Target, 2-oxoacid:acceptor oxidoreductase (possibly a single domain of it): MGKYLVKFDKDRCKSCDLCVSVCPKKILRIDPDQMNLKGFHPADIFDQGACIGCAQCAMICPDSVISVYRIDVD

Starting design, a 71-residue minibinder: SEYDMEAMIKRVVAIYKSDSIVERVMQNIRRILDIINKEAEKEDTPSLRMNRMFAHKFLRLLSEKRARMLN

Co-folded model of the target and the binder:
Amino acid sequence: MGKYLVKFDKDRCKSCDLCVSVCPKKILRIDPDQMNLKGFHPADIFDQGACIGCAQCAMICPDSVISVYRIDVD
Amino acid sequence: SEYDMEAMIKRVVAIYKSDSIVERVMQNIRRILDIINKEAEKEDTPSLRMNRMFAHKFLRLLSEKRARMLN
Repeated sequence: MGKYLVKFDKDRCKSCDLCVSVCPKKILRIDPDQMNLKGFHPADIFDQGACIGCAQCAMICPDSVISVYRIDVD
Repeated sequence: SEYDMEAMIKRVVAIYKSDSIVERVMQNIRRILDIINKEAEKEDTPSLRMNRMFAHKFLRLLSEKRARMLN
């Protein structure tokens, strides 16, 4: 069960693809249909429920785009 | 089920091209570790232990890369 929320500060993203590479669930992508204020396609998550909360994406991002939060449900 | 975590980290670390990028990533990992450790004091879970292990592996390999870049 997913207990985690992944948030993106999309205007910081520079489309480096590193977070996509490290995600063990392969649920991140660079979204070609969006453009941030700096002219880059931002990273996004397409299956929030599959996140296991490892925070690898947040750790590796050189631009501090990604935050991972634990959600207490129940 | 995730295989060869260290090799994956090494491949990603090789992409960083400057000391300033490596330092920023190391600082971010340290901030995340502080959060992990504080939450573990309330309830240490297998997920928190895995995140801590991953963070330490990242820091070790980044430290090694930084040392090579300064030589």

The site is a mostly nonpolar surface formed by target Leu18, Val22, Ala58, Met59 and Ile60, all in helices, bordered by loops carrying Ile52 to Cys54, Cys61 and Pro62. The binder's first helix lies against target Leu18, Val22 and Ile60, while its second and third helices meet around target Met59. Binder Tyr16, Arg24, Asn28 and Asn51 form hydrogen bonds to the target backbone. All structures and outcomes here are computed predictions, and nothing has been measured. Each variant is compared with its parent, the best design up to that point.

Asn51Asp changes a third-helix residue that hydrogen-bonds to the backbone of target Gly53 and rests on Cys54. The variant is predicted to be a worse binder than the parent, and no reliable pose emerges. Aspartate has nearly the same shape as asparagine but cannot donate a hydrogen bond to a backbone carbonyl, which may explain the loss.

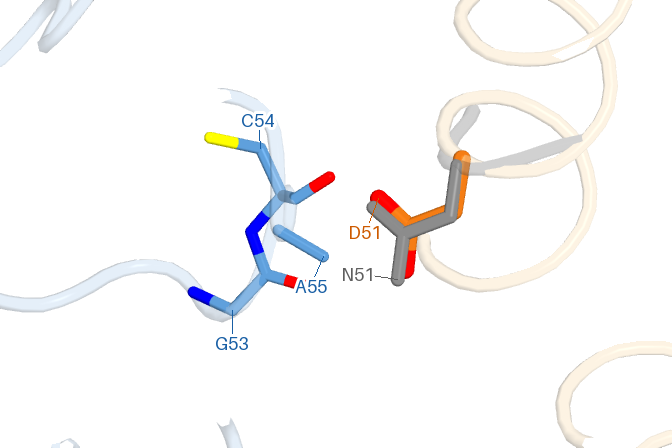
Asn51Asp laid onto the parent's pose near target Gly53, Cys54 and Ala55, with the old side chain gray, the new one orange and target residues blue. Here and below, any dashes link polar atoms that lie close in one sampled model; the description keeps to bonds found in a majority of the models.

Ser47Gln lengthens a side chain one turn earlier in that helix, where serine only grazes target Ile52. With it applied, predicted binding is greatly enhanced, and this variant becomes the parent. Gln47 lies against target Gly53, so the added reach probably lets it settle onto the loop.

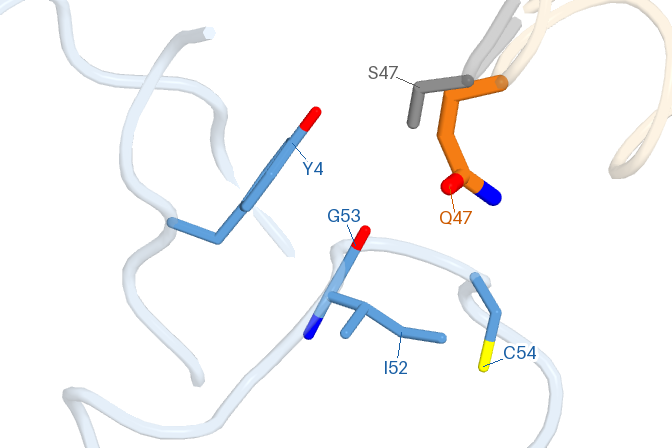
Ser47Gln beside target Tyr4, Ile52, Gly53 and Cys54.

Gln47Tyr puts an aromatic ring in place of the glutamine touching target Gly53. The call here is that modelled binding is down. Tyrosine contacts target Tyr4 instead, perhaps because its rigid ring cannot follow the loop as glutamine does.

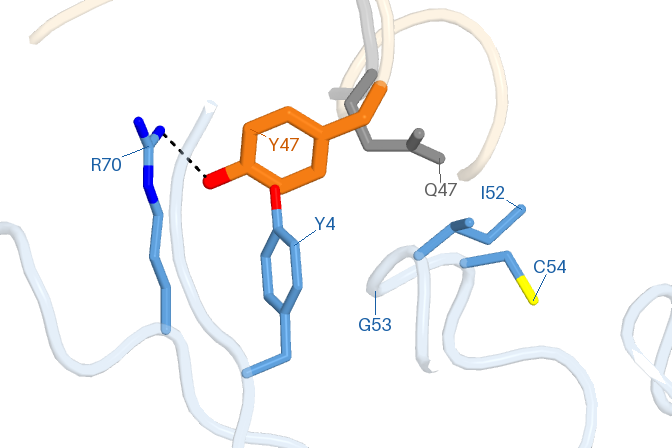
Gln47Tyr with target Tyr4, Arg70 and the Ile52 to Cys54 loop.

Gln47Val trades the same glutamine, resting on target Gly53, for a short, branched side chain. Our calculations indicate that this strongly disfavors complex formation. Valine does touch target Ile52 and Cys54, but these nonpolar contacts apparently cannot replace the fit of glutamine.

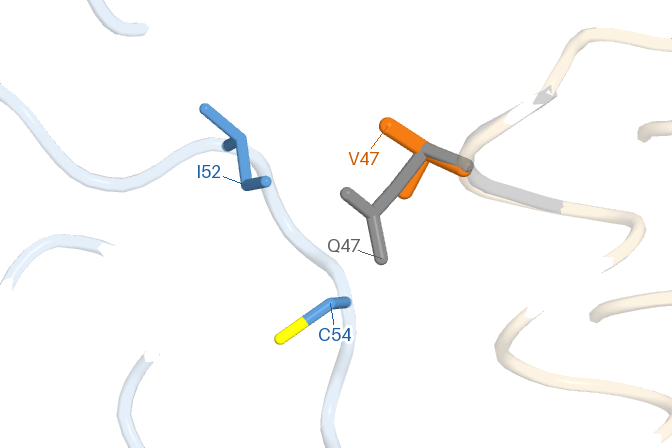
Gln47Val near target Ile52 and Cys54, with the parent laid onto the new pose.

Gln47Asp replaces the amide next to target Gly53 with a shorter, charged group. The variant is expected to bind far more weakly than the parent. Asp47 finds no lasting contact, and although binder Val12 gains target Leu18, binder Asn28 loses its hydrogen bond to the backbone of target Ala58. Aspartate is probably too short and too strongly hydrated to lie against this loop.

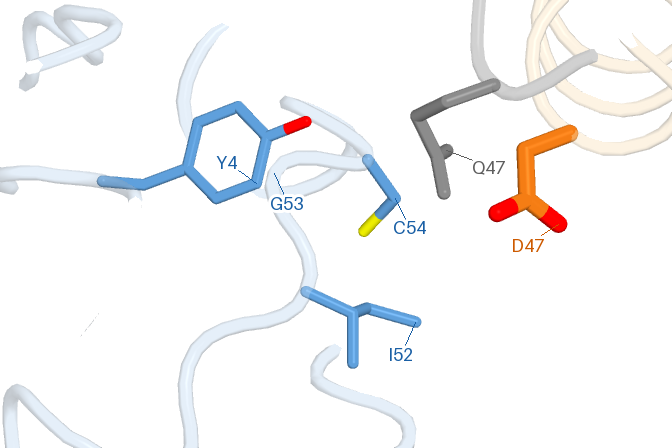
Gln47Asp alongside target Tyr4, Ile52, Gly53 and Cys54.

Ala55Val enlarges a third-helix residue that sits against target Met59. With valine in place, computed binding is sharply reduced. The binder can no longer be placed with confidence, which suggests that the extra methyl groups crowd the space the methionine occupies.

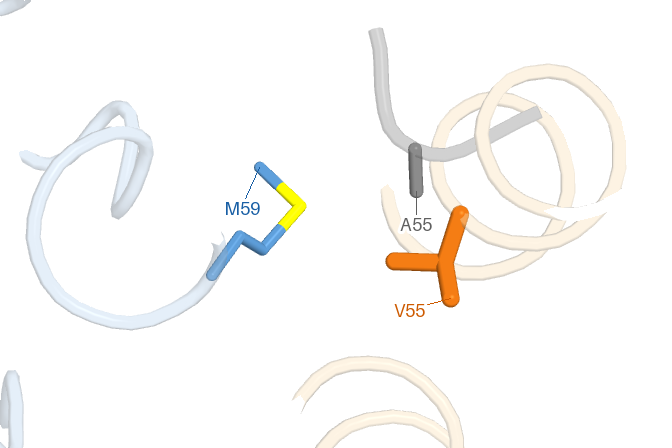
Ala55Val next to target Met59.

Val25Lys brings a charge into the second helix, where valine contacts target Pro62. The prediction is that binding goes down. Lys25 hydrogen-bonds to the backbone of target Met59 and Cys61, but the pose shifts. Binder Val12 and Ile15 now meet target Pro62, Ile15 leaves target Leu18, and binder Lys42 approaches the like charge of target Arg70. Binder Tyr16 and Asn28 also lose their bonds to the target backbone, so the new hydrogen bonds seem to cost more than they return.

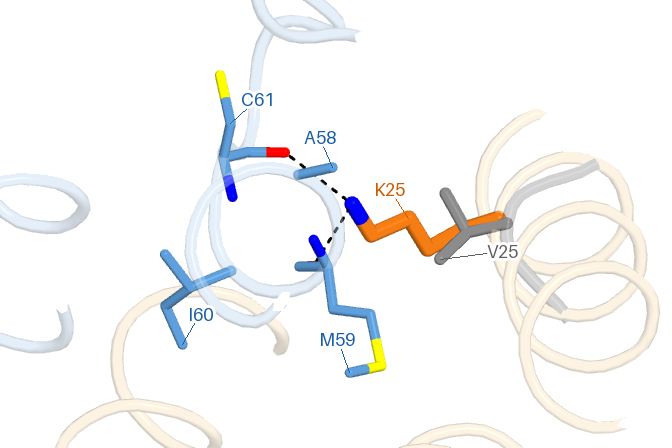
Val25Lys near target Ala58 to Cys61, with the parent laid onto the new pose.

Ile29Leu moves the branch point of a second-helix side chain that touches target Met59. Our calculations indicate that it favors complex formation, and it joins Gln47 in the parent. Leucine contacts the same methionine, so the contacts alone do not explain the gain.

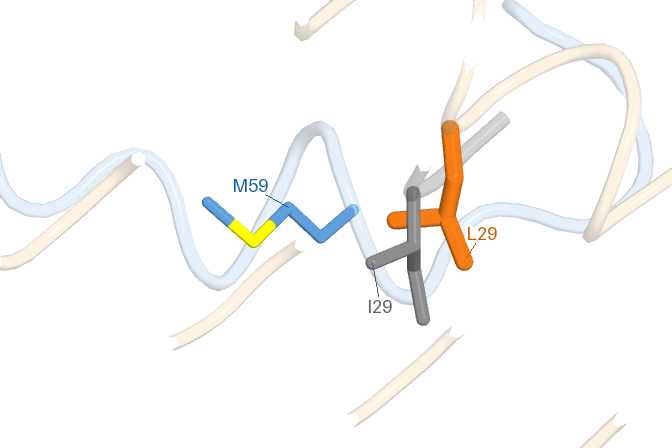
Ile29Leu beside target Met59.

Asn28Met removes a second-helix amide that, in this parent, hydrogen-bonds to the backbone of target Ala58 and Cys61 and both bonds to and rests on target Ser64. The variant is modelled as a far worse binder than the parent, with no dependable pose. Methionine cannot reproduce that polar network, which likely helps fix the helix on the target.

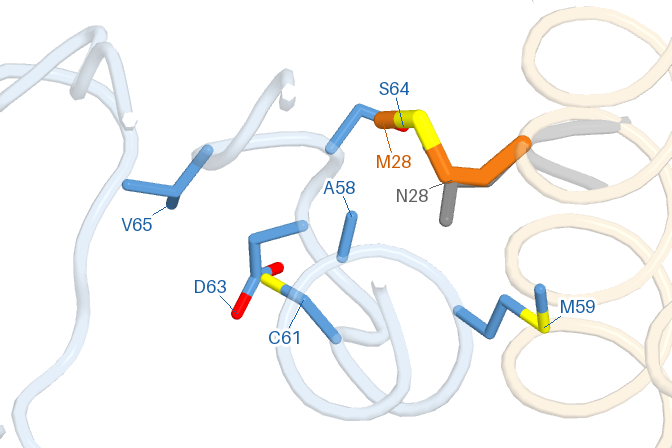
Asn28Met laid onto the parent's pose, among target residues including Ala58, Cys61 and Ser64.

Glu43Asp shortens a binder loop residue that forms a salt bridge with target Arg70. With it applied, predicted binding is about maintained, and the parent keeps glutamate. Asp43 preserves the bridge, while binder Glu39 gains a hydrogen bond to the arginine's backbone and binder Phe54 loses target Gln56. These changes may roughly cancel.

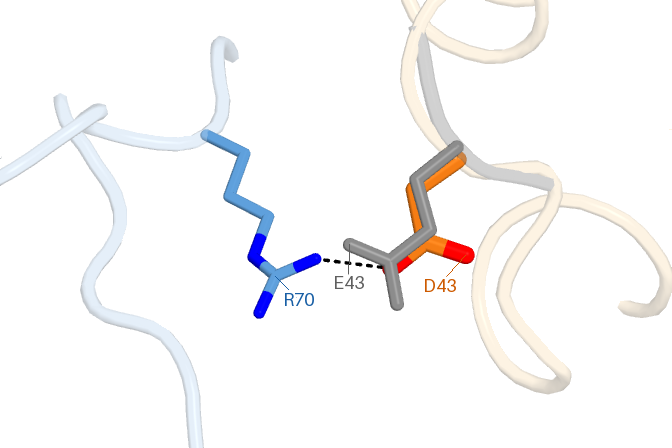
Glu43Asp with target Arg70.

Glu39Pro and Lys42Arg come together near the end of the second helix, where Glu39 brushes target Tyr69 and Arg70 and Lys42 has no regular partner. The computed call is that binding is far down. The binder adopts a different pose, with Pro39 off the target and Arg42 just reaching target Ile52. Proline plausibly disrupts the helix, though neither substitution is tested alone.

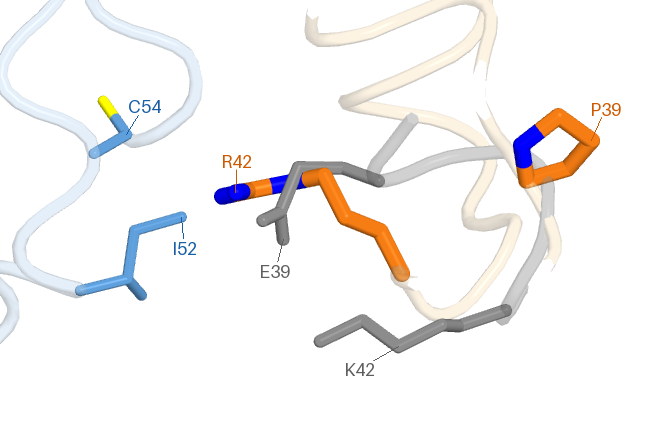
Lys42Arg and Glu39Pro with target Ile52 and Cys54, the parent laid onto the new pose.

Arg31Phe replaces a second-helix arginine that hydrogen-bonds to target Ser67 and the backbone of target Ile66. By our calculations, it strongly disfavors complex formation. Phe31 makes no persistent contact, probably because this stretch of the target calls for hydrogen-bond donors and the ring has none.

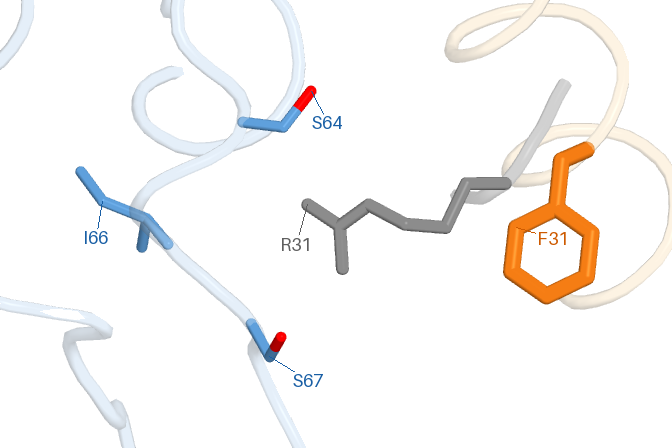
Arg31Phe near target Ser64, Ile66 and Ser67.

Arg31Lys alters that same link to target Ile66 and Ser67, and is paired with Phe54Leu, which removes a third-helix ring lying on target Gln56 and Met59. The variant is predicted to bind far worse than the parent and yields no trustworthy pose. Lysine keeps the charge without arginine's hydrogen-bonding geometry, and leucine covers less surface than phenylalanine. Either or both could be responsible.

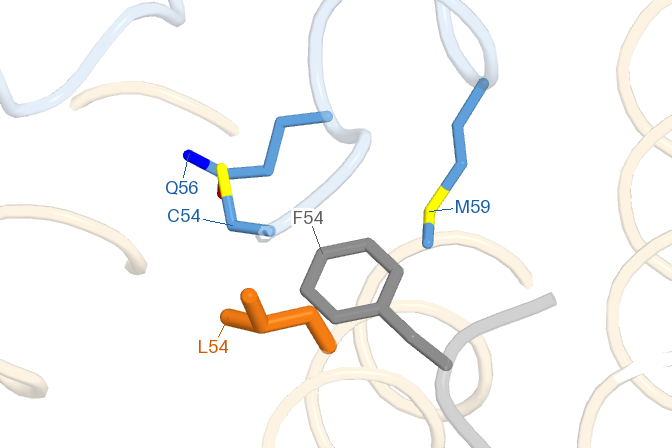
Phe54Leu beside target Cys54, Gln56 and Met59.

Glu43Lys reverses the charge of the loop residue paired with target Arg70. With lysine there, modelled binding is essentially maintained, and the parent is unchanged. Lys43 sits near the positive arginine, and binder Arg24 loses a salt bridge to target Asp63. Neither bridge seems to contribute much, as is common for ion pairs exposed to water.

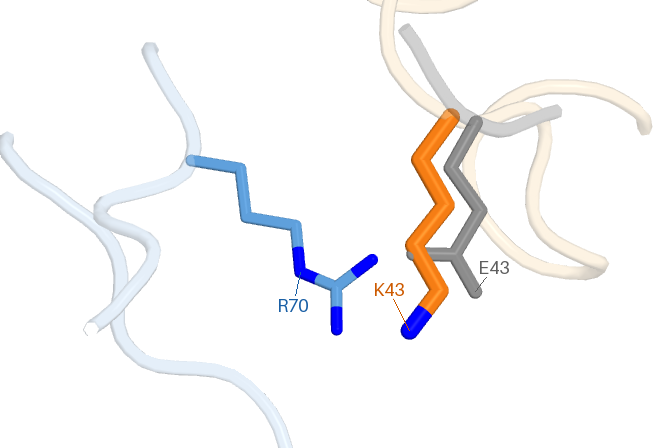
Glu43Lys with target Arg70.

Tyr3Met changes a residue early in the first helix that only skims target Gln56. The call is that predicted binding is flat, so the substitution is not carried forward. Met3 has no stable contact, and the bridge from binder Arg24 to target Asp63 again disappears. Position 3 appears to be peripheral.

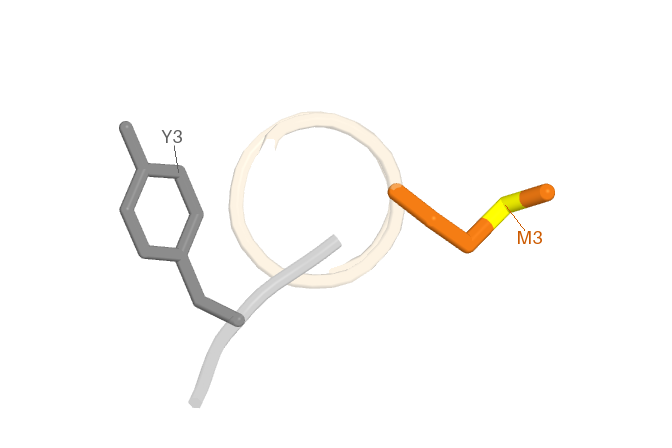
Tyr3Met with the parent laid onto the new pose and no target residue close enough to draw.

Val12Leu enlarges a first-helix residue in contact with target Ile60. Our calculations indicate that it disfavors complex formation. Leu12 meets target Leu18 instead and binder Ile21 picks up target Pro62, but binder Tyr16 loses its hydrogen bond to the backbone of target Ile60. The longer side chain may nudge this part of the binder out of position.

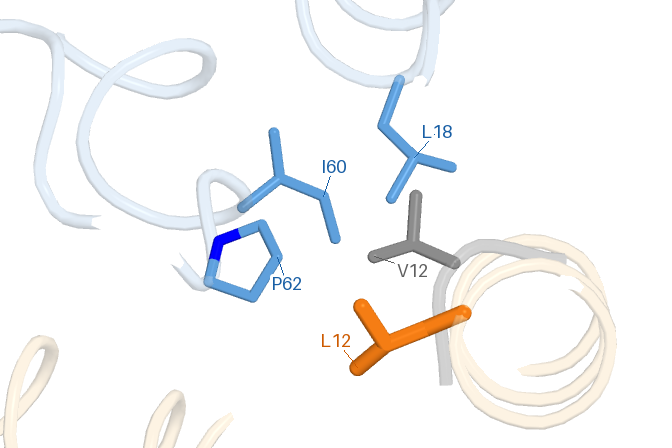
Val12Leu near target Leu18, Ile60 and Pro62, with the parent laid onto the new pose.

Glu43Trp and Ala55Phe put aromatic rings in place of the partner of target Arg70 and the methyl group against target Met59. This variant is expected to be a worse binder than the parent. It docks differently, with Trp43 making no consistent contact and Phe55 lying on target Val22 and Gln56. Crowding at position 55 would agree with Ala55Val, but the two substitutions cannot be separated here.

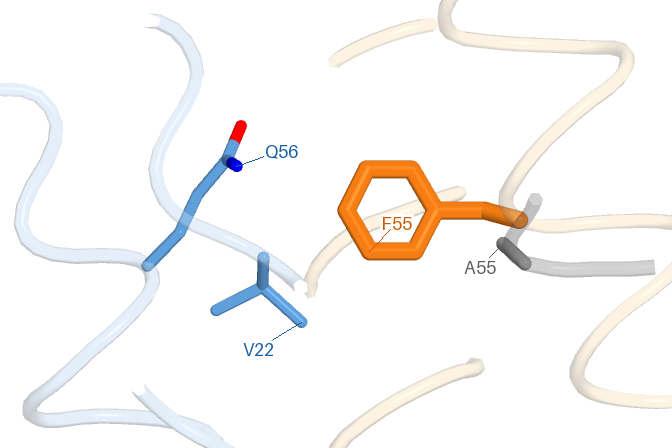
Ala55Phe near target Val22 and Gln56, with the parent laid onto the new pose.

Glu43Pro places proline in the binder loop where glutamate pairs with target Arg70. With it applied, computed binding is greatly reduced. Pro43 does not engage the target, and the pose shifts. Since lysine is tolerated here, the likelier cause is proline's restriction of the loop backbone, rather than the missing salt bridge.

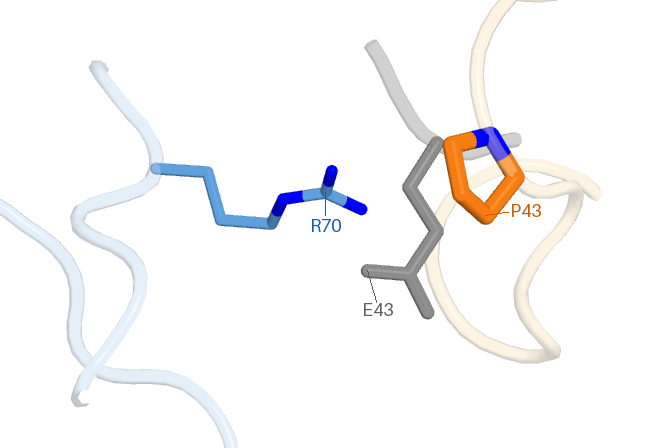
Glu43Pro with target Arg70.

Asp19Leu and Leu29Thr both fall in the second helix, where Asp19 has no lasting target contact and Leu29 touches target Met59. The prediction is that binding is up, and both are kept. Leu19 remains clear of the target, and Thr29 still meets the methionine. Binder Val12, Ile21 and Phe54 gain target Leu18, Pro62 and Ile60, respectively, while binder Arg24, Val25 and Gln47 lose target Asp63, Pro62 and Gly53. A modest repacking across the nonpolar surface may account for the gain, but neither substitution can be credited alone.

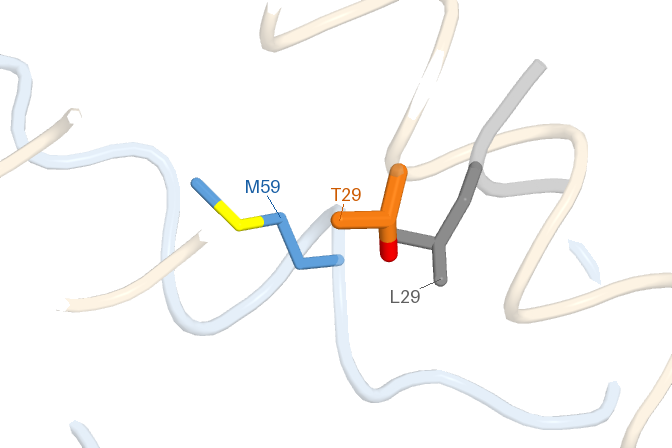
Leu29Thr beside target Met59.

The best design overall carries Asp19Leu, Ile29Thr and Ser47Gln relative to the start. It has a confidently modelled interface and is predicted to bind far better than the starting design.

Its sequence: SEYDMEAMIKRVVAIYKSLSIVERVMQNTRRILDIINKEAEKEDTPQLRMNRMFAHKFLRLLSEKRARMLN

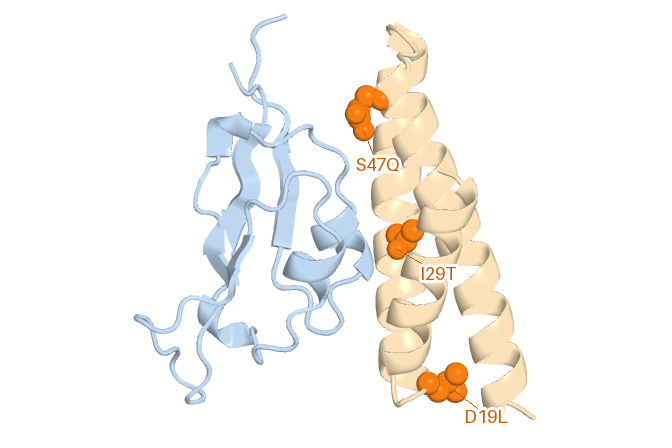
The whole final complex, with the target pale blue, the binder pale orange and the side chains that differ from the start as orange spheres.

The predictions favor a binder that fits closely around target Met59, using Thr29, Ile32, Phe54, Ala55 and Phe58. Position 55 does best kept small. At position 29, leucine is preferred to isoleucine, and threonine is seen only together with Leu19. Binder Met8, Val12, Ile15 and Ile21 extend the nonpolar cover over target Val22, Ile60, Leu18 and Pro62, with valine favored over leucine at binder position 12 and over lysine at 25.

Around this core, the models favor polar side chains that can hydrogen-bond to the target backbone: binder Tyr16, Arg24 and especially Asn28 and Asn51. Arginine is also best retained at 31, although its hydrogen bonds are not among the final design's steady contacts. At 47, beside the target's Ile52 to Cys54 loop, long and neutral glutamine gives a large predicted gain over serine and also outperforms tyrosine, valine and aspartate. The charge at 43 and the choice of tyrosine or methionine at 3 matter little. The changes to avoid, on these predictions, are added bulk at 55, new charges at 25, 47 or 51, nonpolar replacements for the hydrogen-bond donors at 28 and 31, and proline in or near the loop joining the second and third helices.